# Designing an antibody Fv against NapD

The target is the chaperone NapD from Nitratidesulfovibrio: MAIAGILVQTDADAAEAVWTRLAVDPRIAEVQRAEVPGRMVAVLEAESDRMEQEFKRLAAWEGVLSVDLAYLTYEDELADGGSIKCPPWERKHRSA

Starting Fv, numbered sequentially along each chain: VH: QVQLVESGGGLIQPGGSLRLSCAASGFTFSSYAMSWVRQAPGKGLEWVSVINTAGVALYADSVKGRFTISRDNSKNTLYLQMNSLRAEDTAVYYCARELKGTAALDYWGQGTLVTVSS VL: QSALTQPPSASGSPGQSVTISCTGTSSDVGGIGVGSWYQQHPGKAPKLMIYEDSERASGVPDRFSGSKSGNTASLTVSGLQAEDEADYYCSSDPDPDSYLVFGGGTKLTVL

In silico complex, binder last:
């Protein structure tokens, strides 16, 4: 099981429809609108070997301009004392 | 034991309205997304609507603007308000529970028949 | 809007294996999404058999197996038994507007 923080950007006219679809999607644990219109942050939960498929699925939705990875963790490795790596491309600012 | 029991079906004229109910028991209703699925006599399954745990709903194009899904978590009950009914809405309507992490429907009620005929 | 195509019927003799296919009309990358299979006996509600392409639902015998390759999901019923005679539906959730899409169904006859 992997957990991905994602940034979803949409056409302004599609923002409400995309938000609604994310909110009901069974693999989206949480979704929130960002302050910038057409920008949303979400938590995607899927098996590690399905995560790329999930990104492709979401990116193909009508009105979605991009789906960007903000962070990726492996839930099973946390239970075994594993470490979480913050991917370099997801940083907007210095990490904590 | 998980149980879903639909009610409220019947015979109605085109343009009429019906409200379906689904009484849930044997599980924490408020923790599950729920769907309505219908099946016209002798035909296949058609998804109608889903409602998540927070009450956000999505609808099939064929029913948008006419049907409203809702839930009352204090009564463990799912609802489908059906307005402006048409002959093509004639079907058995099933209430179904969504398996967590997927749109798969792991428990279904026995269904309630809606017949729209002049 | 994706459509899922199943053969309208399938048949086999007791003890044989039968495979039912479900093919998406891919207008998007990924073809059919995460796939499920349902069994429906006459006059009864559907019963979930397979979810997430290959996971058996609780209480489903291991002679039911699911797989997926590209645009096509398959349900295989091995050791065919008389009670397996039913309609079988595949489902997928690739569409934003449709959320959950069902195939047209396959009537499985045990000879």
């Amino acid at each position: 099981m992997a957990i991905a923080g994602i940034l979803v950007q949409t056409d302004a006219d599609a923002a409400e429809a995309v938000w609604t679809r994310l909110a009901v999607d069974p693999r989206i644990a949480e979704v929130q609108r960002a302050e910038v219109p057409g920008r949303m942050v979400a938590v995607l939960e899927a098996e590690s070997d399905r995560m790329e498929q999930e990104f492709k699925r979401l990116a193909a939705w009508e009105g979605v301009l991009s789906v960007d990875l903000a962070y990726l963790t492996y839930e099973d490795e946390l239970a075994d004392g594993g470490s979480i790596k913050c991917p370099p491309w997801e940083r907007k600012h210095r990490s904590a | 034991q998980v149980q879903l029991v639909e009610s409220g079906g019947g015979l109605i004229q085109p343009g009429g309205s019906l409200r379906l109910s689904c009484a849930a028991s044997g599980f924490t209703f408020s923790s599950y997304a729920m769907s309505w699925v219908r099946q016209a006599p002798g035909k296949g399954l058609e998804w109608v609507s889903v409602i998540n745990t927070a009450g956000v709903a999505l609808y099939a194009d064929s029913v948008k603007g006419r049907f409203t899904i809702s839930r009352d978590n204090s009564k463990n009950t799912l609802y489908l308000q059906m307005n402006s009914l048409r002959a093509e809405d004639t079907a058995v309507y099933y209430c179904a529970r969504e398996l967590k992490g997927t749109a798969a429907l792991d428990y279904w009620g026995q269904g309630t028949l809606v017949t729209v005929s002049s | 809007q994706s459509a899922l195509t199943q053969p309208p019927s399938a048949s086999g003799s007791p003890g044989q294996s039968v495979t039912i296919s479900c093919t998406g009309t891919s207008s998007d990358v990924g073809g059919i999404g995460v796939g499920s299979w349902y069994q429906q006996h006459p006059g009864k509600a559907p019963k979930l058999m397979i979810y997430e392409d290959s996971e058996r639902a609780s209480g489903v015998p291991d002679r039911f197996s699911g797989s997926k390759s590209g645009n096509t999901a398959s349900l295989t019923v091995s050791g065919l038994q008389a009670e397996d005679e039913a309609d079988y539906y595949c489902s997928s959730d690739p569409d934003p507007d449709s959320y959950l899409v069902f195939g047209g169904g396959t009537k499985l006859t045990v000879l």

All structures and effects on binding here are a computational model's predictions, not measurements.

## CDR-H2 and CDR-H3

Problem 1. What does heavy-chain V56L+L58F+G101F do to the starting design, our initial template?

Solution. It is predicted to destabilize the complex greatly. In the template, heavy-chain V56 rests against NapD W19, A23 and V24, and heavy-chain L58 against V24. The variant cannot be placed reliably. Crowding by larger side chains is plausible, but no single mutation can be blamed.

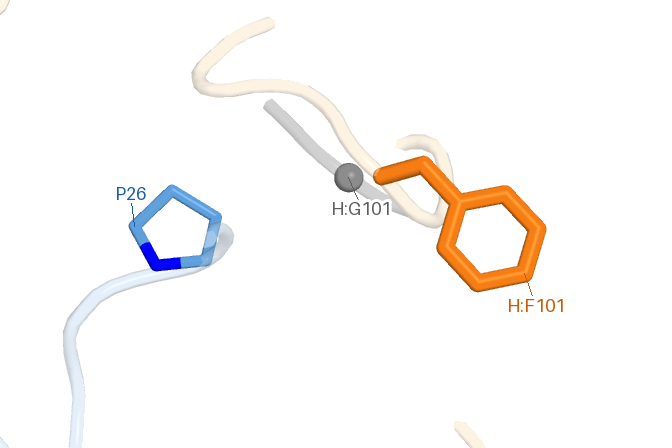
Heavy-chain G101F near NapD P26, overlaid on the template's pose, with the old residue gray, the new one orange and the target blue. Here and below, any dashes link polar atoms that lie close in one sampled model; the text follows the consensus of the predictions, so the two can differ.

Problem 2. How does heavy-chain A57T, in CDR-H2, fare?

Solution. It gives a predicted loss. Alanine only grazes NapD T20, and threonine grazes T20 and V24. These faint contacts do not explain the result.

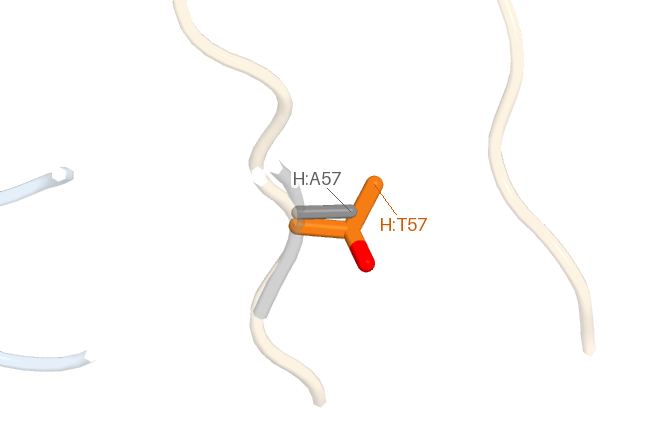
Heavy-chain A57T, with no NapD residue close enough to draw.

Problem 3. What follows from heavy-chain E98V, in CDR-H3?

Solution. It is predicted to impair binding. Glutamate's slight touch on NapD P26 disappears, and light-chain Y99 loses both its packing on P26 and its hydrogen bond to the V24 backbone. The cost may therefore be indirect.

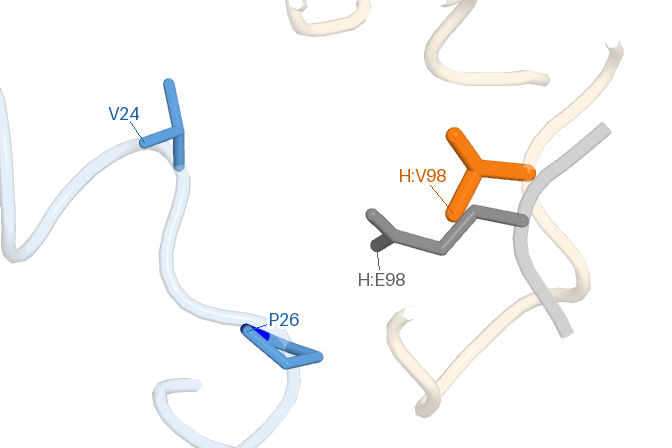
Heavy-chain E98V beside NapD V24 and P26.

Problem 4. What is the effect of heavy-chain L58H?

Solution. It is computed to be highly unfavorable. Leucine lies against NapD's helical V24, while the histidine variant has no dependable pose. A polar ring probably suits this hydrophobic contact poorly.

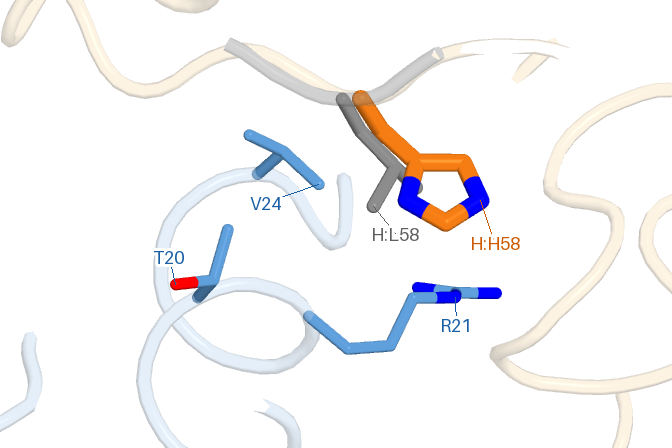
Heavy-chain L58H, overlaid on the template's pose, with NapD T20, R21 and V24.

## CDR-L3 and the heavy-chain loops

Problem 5. What happens with light-chain D93S+Y99N, both in CDR-L3?

Solution. The predicted loss is large. Light-chain D93 forms a salt bridge with NapD R27. Light-chain Y99 covers NapD R21, V24 and P26 and hydrogen-bonds to the V24 backbone. With the charge and the ring both gone, no reliable pose emerges, and this step cannot separate their effects.

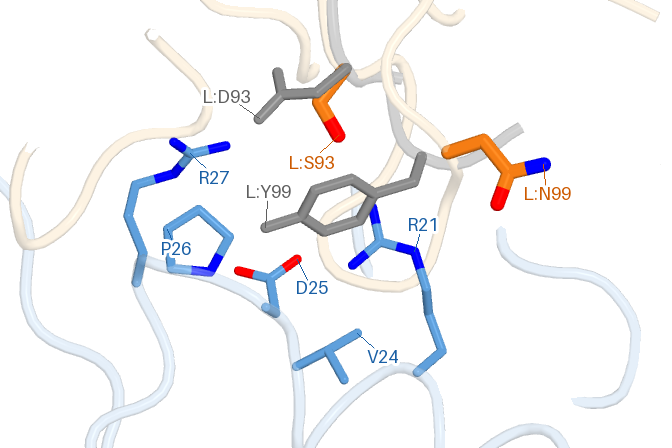
Light-chain D93S+Y99N, overlaid on the template's pose, with NapD R21, V24, P26 and R27.

Problem 6. How does heavy-chain G101P + light-chain D95E+Y99T compare with the template?

Solution. It is predicted to diminish binding sharply. Light-chain E95 gains packing and a salt bridge with NapD R57, but light-chain T99 holds none of tyrosine's contacts, heavy-chain P101 only skims the target, and the pose shifts. The new charge pair apparently cannot offset the other changes.

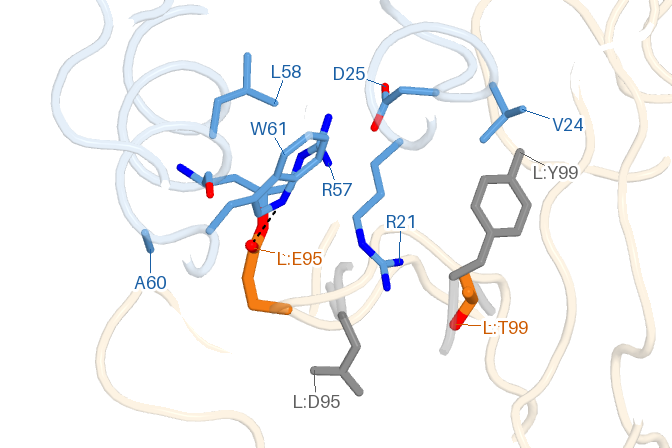
Light-chain D95E+Y99T with NapD residues including R21, V24, R57 and W61.

Problem 7. What does heavy-chain V56P+G101K do?

Solution. It is predicted to destabilize the complex. Heavy-chain K101 adds a salt bridge to NapD E45 and a backbone hydrogen bond with R27, while heavy-chain L58 reaches NapD R21. The proline keeps NapD W19 and A23 but lets go of V24. That loss, or proline's constraint on the loop, may outweigh the additions.

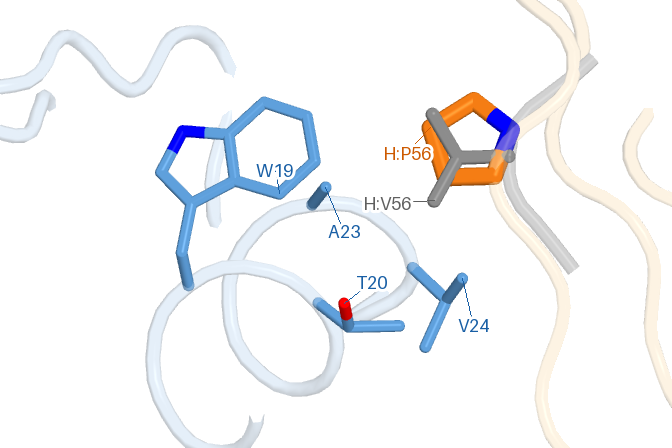
Heavy-chain V56P with NapD W19, T20, A23 and V24.

Problem 8. How does light-chain Y99H fare?

Solution. It is computed to be unfavorable. Histidine still meets NapD V24 but gives up R21, P26 and the hydrogen bond. Although light-chain D93 gains a backbone hydrogen bond with NapD R27, the smaller ring seems too short to do tyrosine's job.

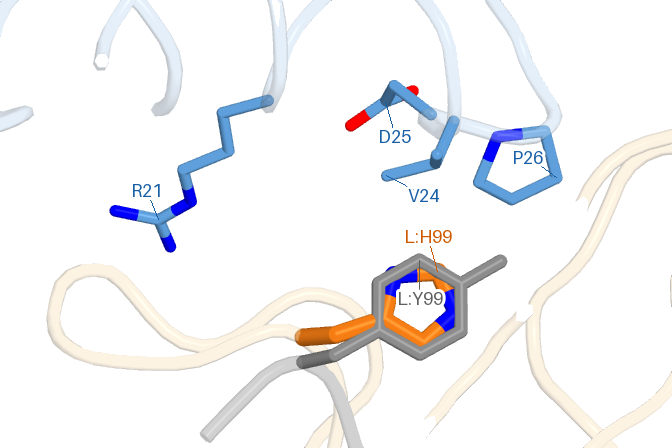
Light-chain Y99H with NapD R21, V24, D25 and P26.

Problem 9. What is the effect of light-chain P96A, in CDR-L3?

Solution. It is predicted to be roughly neutral, and the template stays. Proline leans on NapD W61 and has a backbone hydrogen bond with R21, whereas alanine only brushes A60, W61 and E62. Proline's contacts appear dispensable.

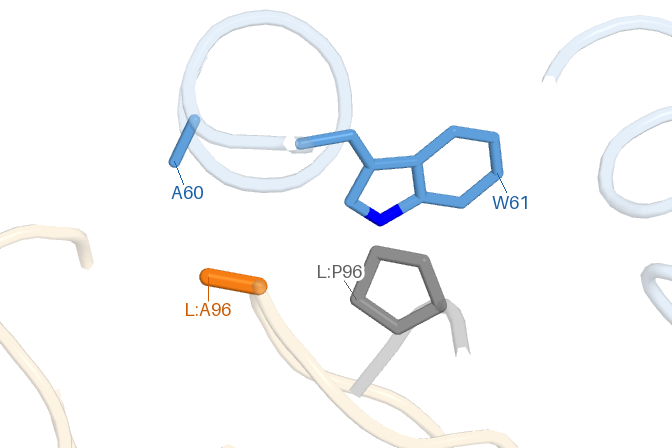
Light-chain P96A near NapD A60 and W61, with the template overlaid on the new pose.

Problem 10. What follows from heavy-chain T102I + light-chain Y99W?

Solution. The pair is predicted to impair binding severely. Heavy-chain position 102 stays marginal to NapD P26 and R27, while heavy-chain E98 gains packing on P26. Tryptophan covers NapD V24, D25 and P26 but lacks tyrosine's R21 contact and hydrogen bond. Aromatic bulk may not suffice, though neither mutation is isolated.

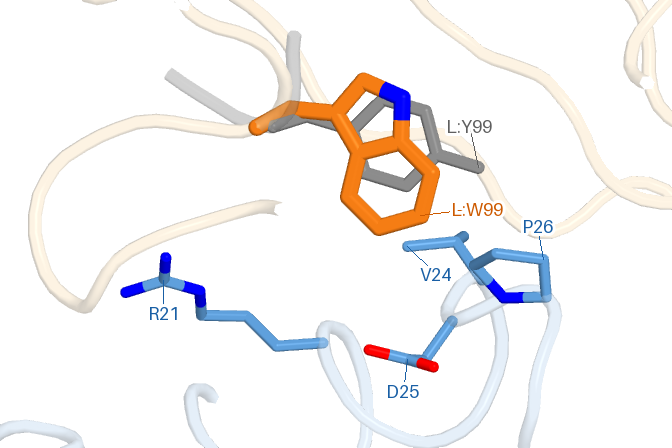
Light-chain Y99W with NapD R21, V24, D25 and P26.

Problem 11. What happens with light-chain Y99R?

Solution. The result is a predicted loss. Arginine makes no lasting contact where tyrosine spans NapD R21, V24 and P26. A flexible cation probably fits poorly on a nonpolar patch bordered by another arginine.

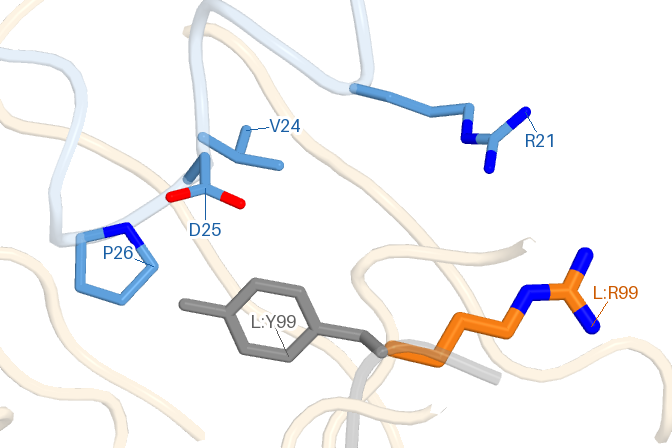
Light-chain Y99R with NapD R21, V24, D25 and P26.

Problem 12. How does heavy-chain T102S+A103K + light-chain Y99E fare?

Solution. It is computed to be strongly unfavorable. Both original heavy-chain residues only graze NapD P26, and the variant has no trustworthy pose. Losing tyrosine is a likely contributor, given steps 8 and 11, but the other mutations may add to the cost.

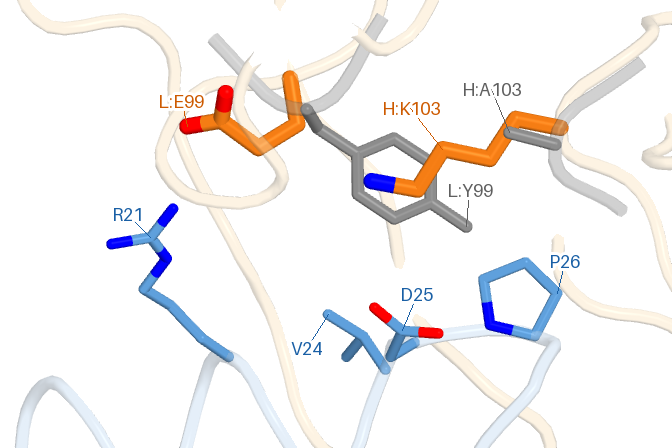
Heavy-chain A103K + light-chain Y99E with NapD R21, V24, D25 and P26.

## CDR-H1, CDR-L2 and the wider interface

Problem 13. What does heavy-chain A33Y+A54N + light-chain P96A do?

Solution. It is predicted to improve binding, and all three mutations enter the template. In CDR-H1, heavy-chain Y33 reaches NapD V24, which alanine does not, while heavy-chain N54 makes no stable contact. Light-chain A96 keeps the backbone hydrogen bond with NapD R21 and rests on A60 instead of W61. Light-chain P94 gains packing on NapD P26, and light-chain D95 a backbone hydrogen bond with W61. Since P96A alone is neutral, better burial of V24 is an attractive but unproven explanation.

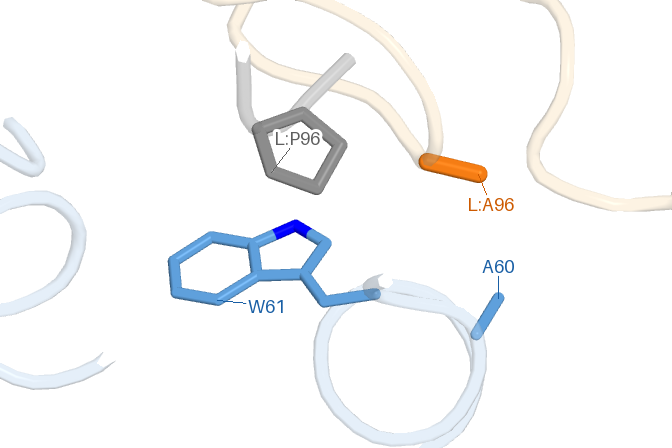
Light-chain P96A near NapD A60 and W61, with the earlier binder overlaid on the new pose.

Problem 14. What is the effect of heavy-chain A57M+G101I + light-chain D53P?

Solution. It is predicted to diminish binding. Heavy-chain I101 adds packing on NapD R27 and E45 and a backbone hydrogen bond with P26, while heavy-chain M57 stays peripheral. However, proline removes the CDR-L2 salt bridge to NapD R50, heavy-chain N52 stops packing against V24, and CDR-L3 loses hydrogen bonds with R21 and W61. These losses may outweigh the gains along CDR-H3.

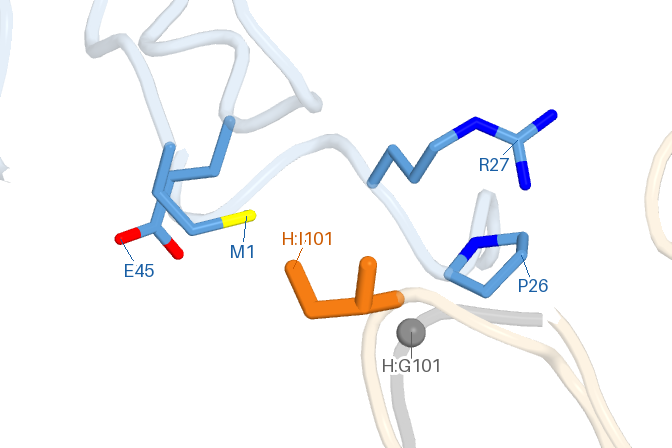
Heavy-chain G101I with NapD M1, P26, R27 and E45.

Problem 15. What follows from heavy-chain L58Y+K100R + light-chain S98A?

Solution. It brings a large predicted loss, with no reliable pose. Of the replaced residues, only heavy-chain L58 has firm contacts, with NapD R21 and V24. As in steps 1 and 4, a ring replaces this leucine, suggesting that its branched aliphatic shape matters.

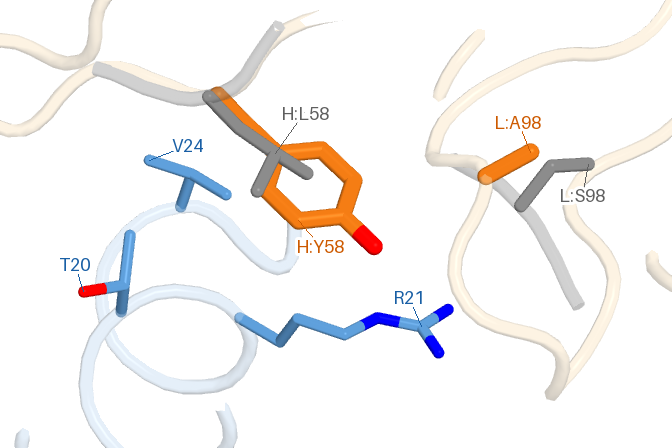
Heavy-chain L58Y + light-chain S98A, overlaid on the template's pose, with NapD T20, R21 and V24.

## Acidic residues in CDR-H3 and CDR-L3

Problem 16. How does heavy-chain E98L + light-chain D95N fare?

Solution. It is predicted to stabilize the complex, and both mutations join the template. Leucine has no persistent target contact, and asparagine keeps the backbone hydrogen bond with NapD R21 but not W61. Two negative charges disappear, yet the contacts do not explain the gain. Step 3 cautions against crediting charge removal alone at heavy-chain position 98.

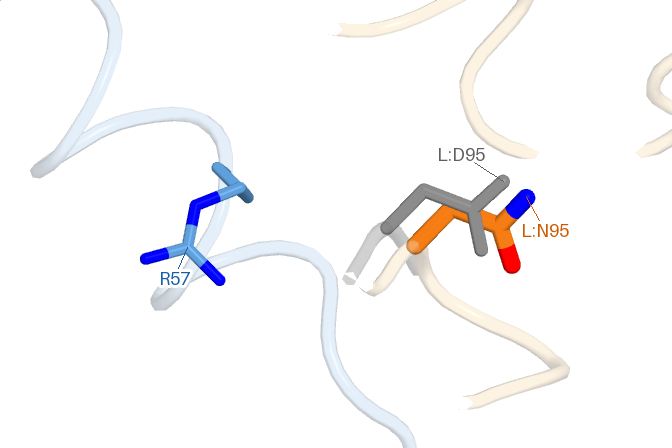
Light-chain D95N near NapD R57.

Problem 17. What happens with light-chain D93G?

Solution. It is predicted to boost binding and is kept. Glycine gives up the salt bridge to NapD R27, but light-chain E52 now pairs with both R27 and R50, and heavy-chain V56 gains packing on NapD V24. Removing the side chain may free R27 to engage a better-placed partner.

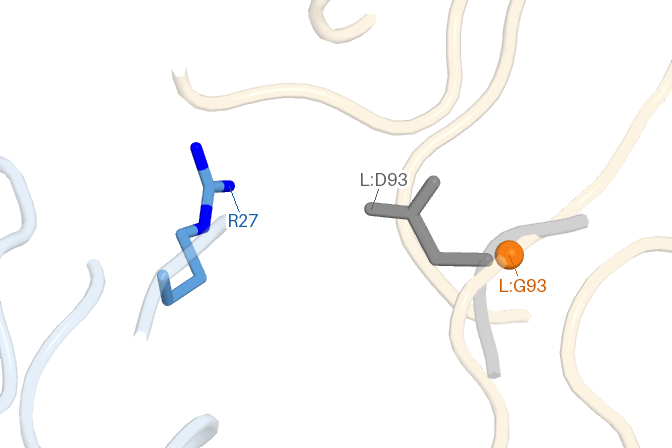
Light-chain D93G near NapD R27.

## What NapD wants from a binder

The best design carries heavy-chain A33Y+A54N+E98L and light-chain D93G+D95N+P96A, with a confidently modelled interface and a large predicted gain over the start.

Final Fv: VH: QVQLVESGGGLIQPGGSLRLSCAASGFTFSSYYMSWVRQAPGKGLEWVSVINTNGVALYADSVKGRFTISRDNSKNTLYLQMNSLRAEDTAVYYCARLLKGTAALDYWGQGTLVTVSS VL: QSALTQPPSASGSPGQSVTISCTGTSSDVGGIGVGSWYQQHPGKAPKLMIYEDSERASGVPDRFSGSKSGNTASLTVSGLQAEDEADYYCSSGPNADSYLVFGGGTKLTVL

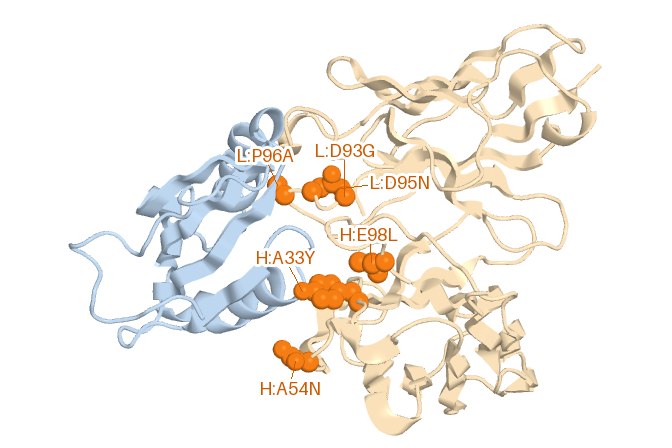
The final complex, with NapD pale blue, the Fv pale orange and the mutated side chains as orange spheres.

The predictions favor a hydrophobic enclosure around NapD V24, built from aromatic heavy-chain Y33 and aliphatic V50, V56 and L58, with heavy-chain N52 hydrogen-bonding to the NapD A23 backbone. They favor tyrosine at light-chain position 99, which combines packing on NapD V24 and P26 with a hydrogen bond to the target's backbone.

Around this core, they favor acidic light-chain E52 and D53 facing NapD R50, with E52 also engaging R27 and glycine at light-chain position 93. Heavy-chain G101 and light-chain N95 supply backbone hydrogen bonds with NapD R27 and R21, respectively.

They disfavor rings at heavy-chain position 58 and every tested replacement of light-chain Y99. Larger residues at heavy-chain position 101 appear only in unfavorable combinations, so their own effect remains open. New peripheral contacts are not predicted to pay off when the packing around NapD V24 loosens.